Interviewer: This site on an aldo/keto reductase from Hyphomicrobiales mixes hydrophobic side chains with arginines and exposed backbone, so a binder must cover greasy surface while satisfying polar groups. Ours is a nanobody, numbered sequentially rather than by an antibody scheme.

The target is: MADVGAAVRAAGIARSQIFITTKVWVSNYSGSRFMASVDQSLADLQTDYIDLLLVHWPHGGASIAEQIEGLNRAVESGRVRHIGVSNYNSEMLRAATALSKHLLITNQVEYHPFLDQSAVLAQLAAERSSLMAYCGMAVGRVFETDLLASIAARRQRSVAQVVLRWLIQQERGVALSRTENIERIRSNTRIFDFLLTDDEMAAISALGAPGSRIVNPPHLAPDWD

The starting nanobody is: QVQLQESGGGLVQPGGSLTLSCAASGYTYNIIEMGWFRQAPGKENEGVAAIDTGSGRATYADSVKGRFTISRDNAKDTVYLRMNSLKPEDTAIYYCASKSLLFAELNIYAYWGQGTQVTVSS

Predicted complex (target, then binder):
């Protein structure tokens, strides 16, 4: 958190030129700790607003109702511009949407070619929200995959560019998370000047396999769809 | 894909008022901010007003503060620009634009309307 604020100031980038996402950890969901966590994030970033605030995990801290109440208070106070959730399954998304007075614009979840998120994507479409992907490179597994390498060669792109293109080209789009550093995203502007064919999109999506989830901490993660 | 459609432009006398509308359609779920830009003849495009779709926070160019108001219909994907006390200097093509969550890290207006003409003539 503080490292991001310091890096922005060192580079001379105006605050309005960047989109900052931060999360509330599960131990801070209850009572006054929720807003205190938001205020600490603002202090660490040396800014008076955050662009997107997420809760980190559905379990381990407080009820979904308390989490959503905290998110709503944060956006109503003017400290954050947008709110969303992370690591919610489809049932939790439905419950959260029914509880929230403000749009939850995203659910940030693990998503890459090897992990099927069809159920979460369908629920997000029904809730008029978007998936934000983390671990999009599957901790390097994408670079060991012959199909992705062959598409990259045909398109004269890197495997990373093919995967990023696959994410943003999906029907409703998939947002990229901050797990990609800012420099990588800016240097990968070559993901907007080409398209994958329908066959290439389908082939990448077909890489999904059971047991491919990487991030699944006990006591925090939900029962997945 | 998001499509933006402006309406409400026209000819008005100095001191008059107009309200512009911008209706968004398509995959509007990803819209995080909507804004108005204008381009006067021989001038570069300039930002006029913007509204954040989550918090409702509005920002304005100095040249329009106190005269223009941006607002959003919470039930619809539509923003309005109410323009009061119009001056000949406000004559321009007004464009609606939006930022998308998909490209939030780039912080760009990814989708633009076709524009609507506002003419303030004495």
């Amino acid at each position: 958190m503080a490292d991001v604020g310091a890096a922005v100031r060192a580079a001379g980038i105006a605050r309005s030129q960047i989109f900052i996402t931060t999360k509330v950890w599960v131990s801070n969901y209850s009572g006054s700790r929720f807003m205190a966590s938001v205020d600490q994030s603002l202090a660490d970033l040396q800014t008076d607003y955050i662009d997107l605030l997420l809760v980190h995990w559905p379990h381990g801290g407080a009820s979904i109702a308390e989490q959503i109440e905290g998110l709503n208070r944060a956006v109503e106070s003017g400290r954050v511009r947008h709110i969303g959730v992370s690591n919610y399954n489809s049932e939790m998304l439905r419950a959260a949407t029914a509880l929230s007075k403000h749009l939850l614009i995203t659910n940030q979840v693990e998503y890459h070619p090897f992990l099927d998120q069809s159920a979460v994507l369908a629920q997000l479409a029904a809730e008029r929200s978007s998936l934000m992907a983390y671990c999009g490179m599957a901790v390097g597994r994408v670079f060991e995959t012959d199909l992705l390498a062959s598409i990259a060669a045909r398109r004269q792109r890197s495997v990373a560019q093919v995967v990023l293109r696959w994410l943003i080209q999906q029907e409703r789009g998939v947002a990229l998370s901050r797990t990609e550093n800012i420099e990588r995203i800016r240097s990968n502007t070559r993901i907007f000047d080409f398209l994958l064919t329908d066959d290439e999109m389908a082939a990448i999506s077909a890489l999904g396999a059971p047991g491919s989830r990487i991030v699944n901490p006990p006591h925090l993660a939900p029962d997945w769809d | 894909q998001v499509q933006l459609q402006e309406s409400g432009g026209g000819l008005v006398q100095p001191g008059g008022s107009l309200t512009l509308s911008c209706a968004a359609s398509g995959y509007t779920y990803n819209i995080i901010e909507m804004g108005w830009f204008r381009q006067a003849p021989g001038k570069e495009n300039e930002g006029v007003a913007a509204i954040d779709t989550g918090s409702g926070r509005a920002t304005y160019a100095d040249s329009v503060k106190g005269r223009f108001t941006i607002s959003r219909d919470n039930a619809k994907d539509t923003v309005y620009l109410r323009m009061n006390s119009l001056k000949p200097e406000d004559t321009a093509i007004y464009y609606c634009a939006s930022k998308s969550l998909l490209f939030a890290e780039l912080n760009i207006y990814a989708y633009w309307g076709q524009g609507t003409q506002v003419t303030v003539s004495s």

How do they meet?

Designer: All structures and binding effects here are computed, not measured. The nanobody's CDR1 loop lies against target Arg128, Arg172 and His82, and CDR2 sits by target Arg81. CDR3 covers the target's hydrophobic Phe19, Met132 and Phe192.

Interviewer: Is D52S with G54D a gain or a loss for binding?

Designer: A large predicted loss. In the parent, our best design so far, CDR2 Asp52 rests against target Arg81, which binder Gly54 only grazes. Moving the carboxylate leaves no reliably placed complex, so I cannot trace the cause to a contact.

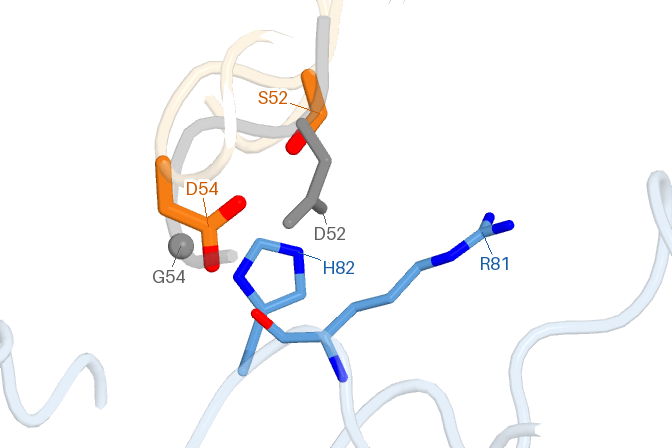
D52S and G54D beside target Arg81 and His82, with old side chains gray, new ones orange and target residues blue. These views use one predicted model apiece and draw its polar contacts as dashes; only those that persist from model to model count as bonds in the text.

Interviewer: I need a binder at least as good as the parent. Does Y27E, Y29S and G54E clear that bar?

Designer: No, it is predicted to fall far short. The two CDR1 tyrosines cover target Arg128, Ser129, Glu171 and Arg172, and the variant has no dependable binding geometry. Losing those rings may hurt, but the mutation at binder Gly54 could too.

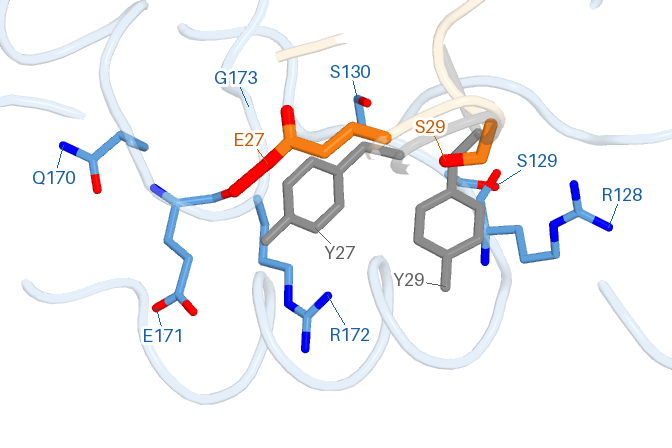
Y27E and Y29S near target Arg128, Glu171 and Arg172.

Interviewer: Would G54P alone be an affinity-maturing mutation?

Designer: No, it erodes predicted affinity. Binder Gly54 only brushes target Val75, Arg81, His82 and His102, yet with proline the docking becomes uncertain. I infer that this loop needs glycine's small size or backbone freedom.

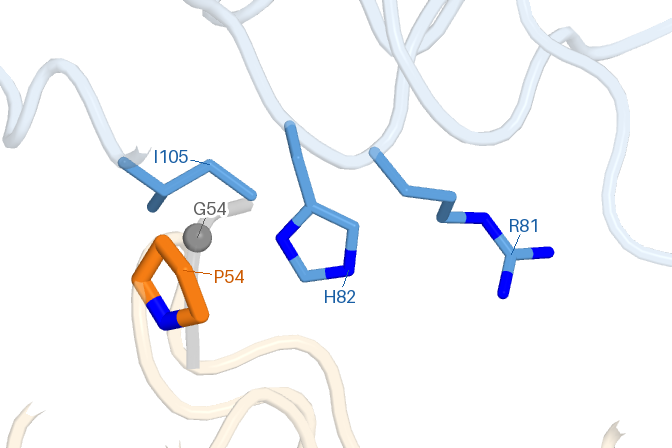
G54P beside target Arg81, His82 and Ile105.

Interviewer: Do T53V, S55P and L102F together make a gain or a loss?

Designer: Seemingly a loss, as modelled. Binder Thr53 skims target His82, binder Ser55 makes a backbone hydrogen bond with target Arg81, and binder Leu102 lies along target Gly173 to Ala175. Proline could disturb that backbone pairing, but without a trustworthy structure no single mutation takes the blame.

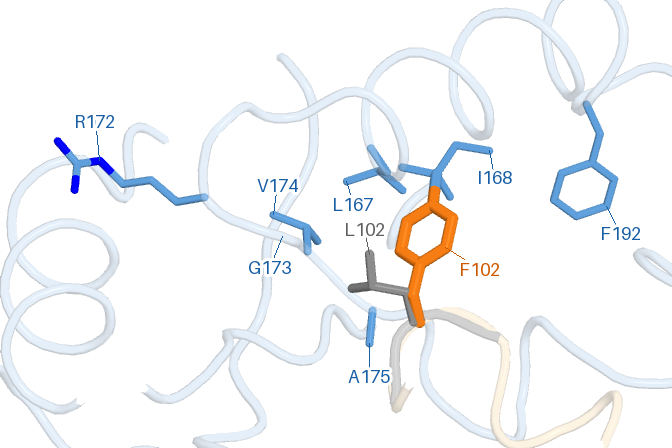
L102F among target Ile168, Gly173, Val174 and Phe192.

Interviewer: Does the I32R, G54V and E105D variant at least match the parent?

Designer: No, its computed binding falls far short. It puts a charge where binder Ile32 touches target Phe19 and His82, shortens the CDR3 glutamate that pairs with target Arg178, and replaces the CDR2 glycine. Any of these could explain why no convincing complex emerges.

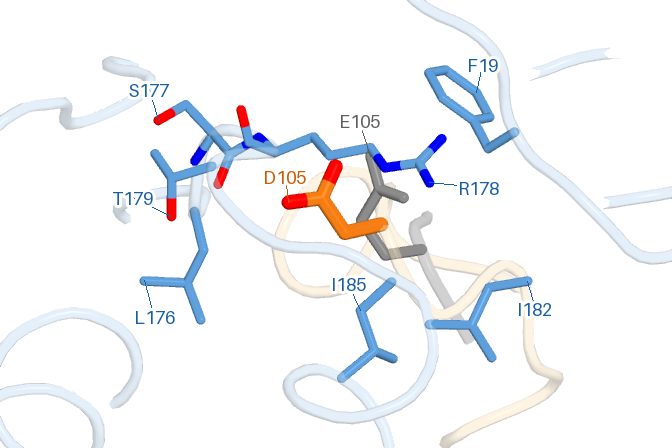
E105D near target Phe19 and Arg178.

Interviewer: Would Y29D, N30D and L101F mature affinity?

Designer: No, modelled affinity declines. Both new aspartates form salt bridges with target Arg172, and binder Asp29 also pairs with target Arg128. Binder Phe101 keeps the leucine's contacts and adds target Phe19, Leu52 and Ser130. However, the binder loses Tyr29's packing, Asn30's hydrogen bonds and Tyr27's packing. The new charge pairs may not repay that.

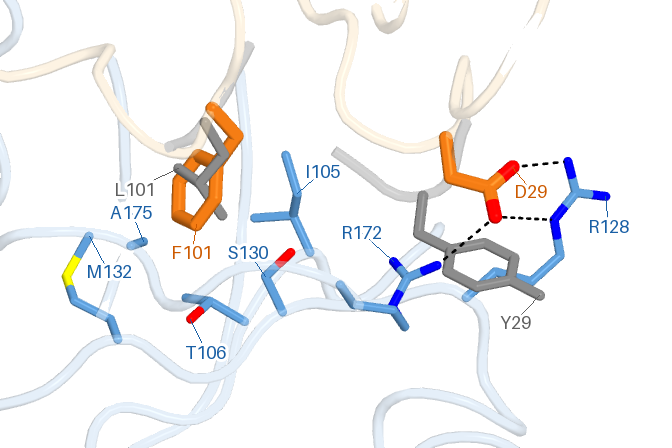
Y29D and L101F with target Arg128, Arg172, Ile105 and Met132.

Interviewer: In your view, is S55Y a gain or a loss?

Designer: A predicted gain, and it becomes the parent. Binder Tyr55 keeps the backbone hydrogen bond with target Arg81 and now leans on target Gly78, while binder Glu33 gains a salt bridge to that arginine. The ring plausibly covers surface that serine cannot reach.

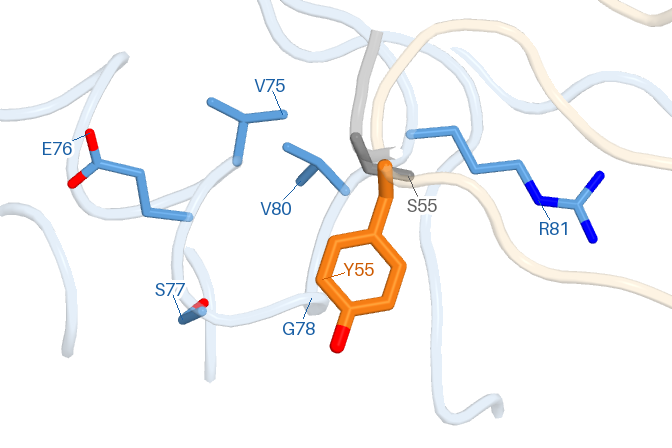
S55Y near target Val75, Gly78 and Arg81.

Interviewer: Does adding N30T and F103H clear the bar this parent sets?

Designer: Yes, it surpasses it by a wide predicted margin, and both mutations carry forward. Binder Thr30 gives up asparagine's hydrogen bonds to target Ser130 and Arg172. Binder His103 stays on target Phe192 but loses phenylalanine's contact with target Ile168.

The nanobody also shifts, letting its Tyr27 hydrogen-bond to the backbone of target Gln169 and Gln170, while its Ile32 leaves target His82. That reseating may be the benefit, though neither mutation can be credited alone.

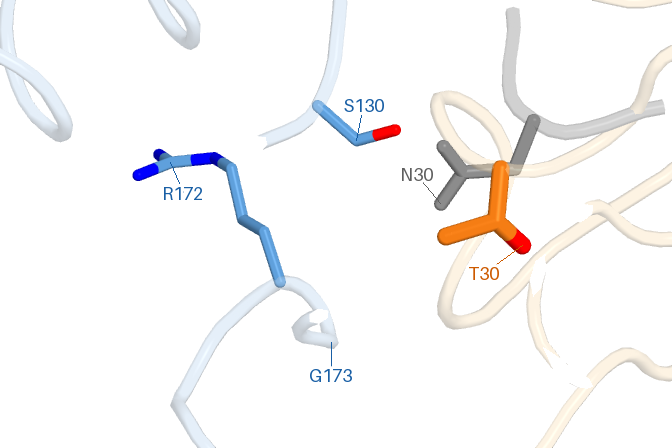
N30T beside target Ser130, Arg172 and Gly173.

Interviewer: Would H103L with N107G count as affinity maturation?

Designer: No, expected affinity drops sharply. Binder Leu103 still meets target Phe192, but binder Gly107 loses asparagine's hydrogen bond to the backbone of target Ser16 and most of its contact with target Gln17 and Ile18. The nanobody moves, and its Tyr27 loses both new bonds to the target backbone. Losing these polar anchors probably contributes.

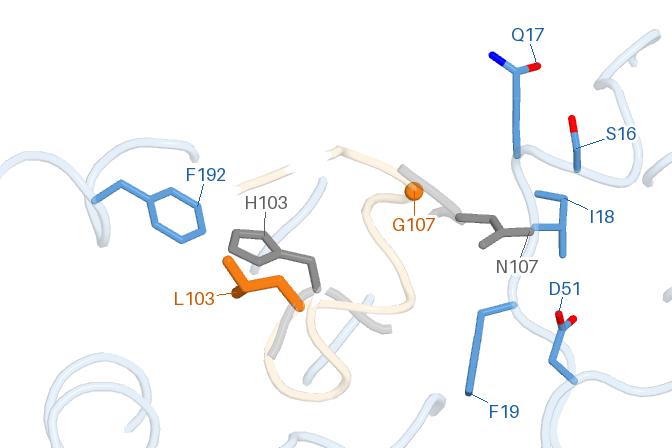
H103L and N107G with target Phe192, Ser16 and Gln17.

Interviewer: Is the combination of Y55H, L101P and N107M a gain or a loss?

Designer: A heavy loss in the prediction, with no settled placement. In this parent, binder Tyr55 lies on target Val75, Glu76 and His102, and binder Leu101 sits against target Ile105, Thr106, Met132 and Ala175. Both contacts are put at risk, and methionine cannot reproduce the side-chain hydrogen bonding of binder Asn107.

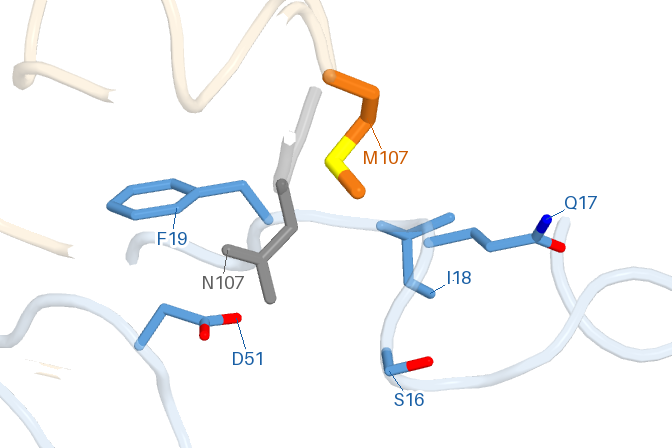
N107M beside target Ser16, Gln17 and Ile18.

Interviewer: Is the Y27F, Y29K and L101G variant at least as good as the parent?

Designer: No, it is predicted to be far weaker, and its position is unresolved. Phenylalanine lacks the hydroxyl that binder Tyr27 offers the target backbone. Lysine brings positive charge toward target Arg128 and Arg172, and glycine removes the hydrophobic side chain of binder Leu101. Each is a plausible cost.

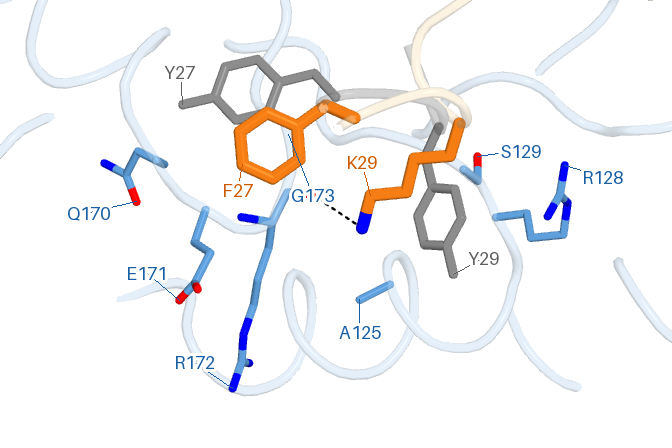
Y27F and Y29K near target Arg128, Gln170 and Arg172.

Interviewer: Would L102P with L106F be affinity-maturing?

Designer: No, it greatly erodes computed affinity. Binder Pro102 trades target Ile168 for Val174 and Ala175, and binder Phe106 reaches target Leu176 and Phe192, whereas the leucine it replaces hardly engages anything. But the nanobody shifts, and its Tyr27 again loses the backbone of target Gln169 and Gln170. Extra local packing seems not to compensate.

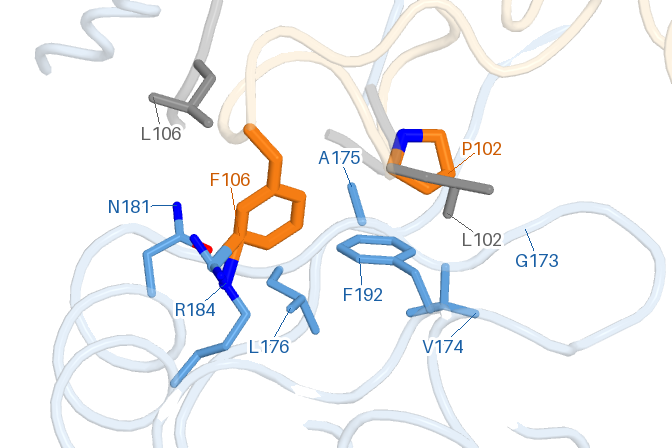
L102P and L106F with target Val174, Leu176 and Phe192.

Interviewer: Do E33D, T53I and E105P amount to a gain or a loss?

Designer: A modelled gain, and all three enter the parent. Binder Glu105 has a salt bridge to target Arg184. Proline gives that up and stays against target Asn181, while its backbone hydrogen-bonds with that of target Phe19, necessarily through the proline carbonyl.

Binder Asp33 and Ile53 make only glancing contacts. Elsewhere, binder Ile32 regains target His82, and binder Leu102 adds target Val174 and Phe192. Proline may hold CDR3 in a suitable shape, but its effect is not isolated.

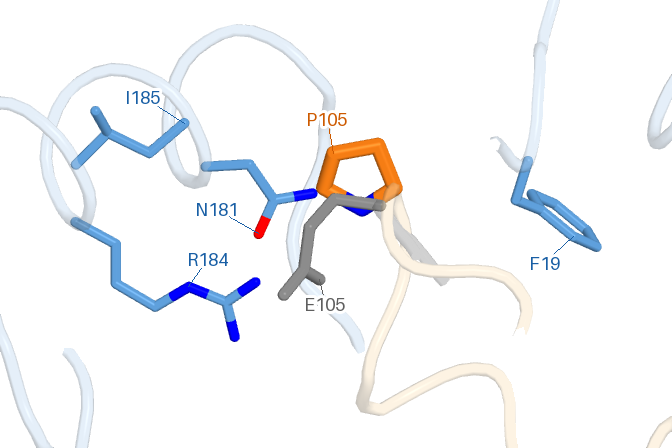
E105P near target Phe19, Asn181 and Arg184.

Interviewer: Does G54L hold its own against this parent?

Designer: No, it falls far short in predicted binding. Leucine presses on target His82 and Leu103, which glycine only skims, but binder Tyr29, Tyr55 and Leu101 lose contact with target Ala125, Glu76 and Thr106, respectively. A side chain here may disturb how the whole nanobody sits.

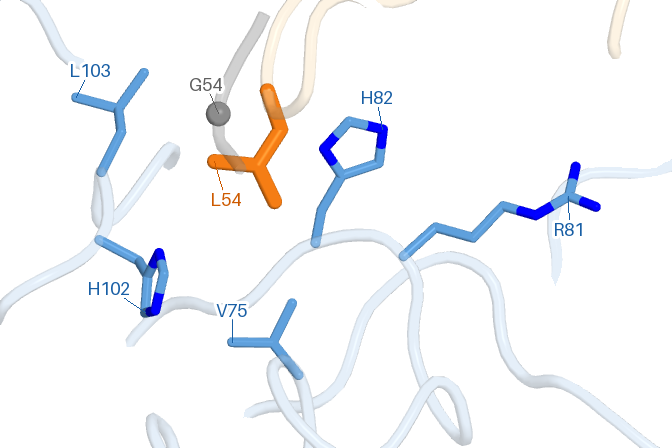
G54L among target His82, His102 and Leu103.

Interviewer: Which design is best overall?

Designer: The one carrying N30T, E33D, T53I, S55Y, F103H and E105P. It is predicted to bind far better than the start, with a confidently modelled interface.

Its sequence is: QVQLQESGGGLVQPGGSLTLSCAASGYTYTIIDMGWFRQAPGKENEGVAAIDIGYGRATYADSVKGRFTISRDNAKDTVYLRMNSLKPEDTAIYYCASKSLLHAPLNIYAYWGQGTQVTVSS

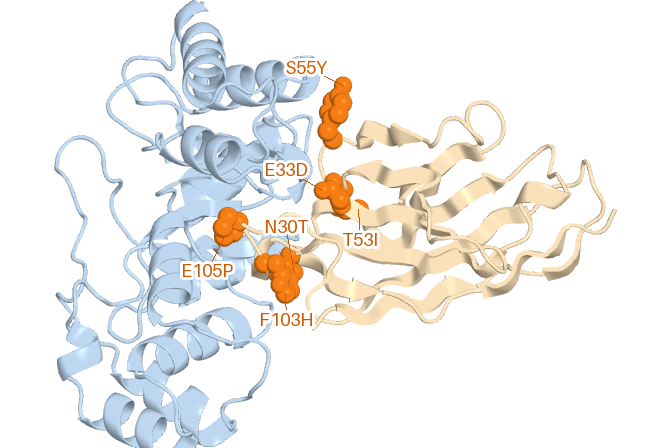
The final complex, with the target pale blue, the binder pale orange and side chains that differ from the start as orange spheres.

Interviewer: What does this target want from a binder?

Designer: The predictions favor hydrophobic packing combined with hydrogen bonds to the target's backbone. In CDR1, that means Tyr27 reaching target Gln169 and Gln170, Tyr29 against target Arg128 and Arg172, and Ile32 on target Phe19 and His82. In CDR2, they favor Gly54 beside an aromatic Tyr55, the only choices tested by single mutations.

In CDR3, they favor Leu101 and Leu102 on the hydrophobic patch and Asn107 bonding to the backbone of target Ser16. Binder Thr30 and His103 are supported as a pair, and Pro105 together with Asp33 and Ile53.

They argue against replacing binder Gly54, since every variant that does so fares worse. Less directly, they discourage swapping the CDR1 tyrosines for charged residues, or adding local contacts at the expense of binder Tyr27's hold on the target backbone.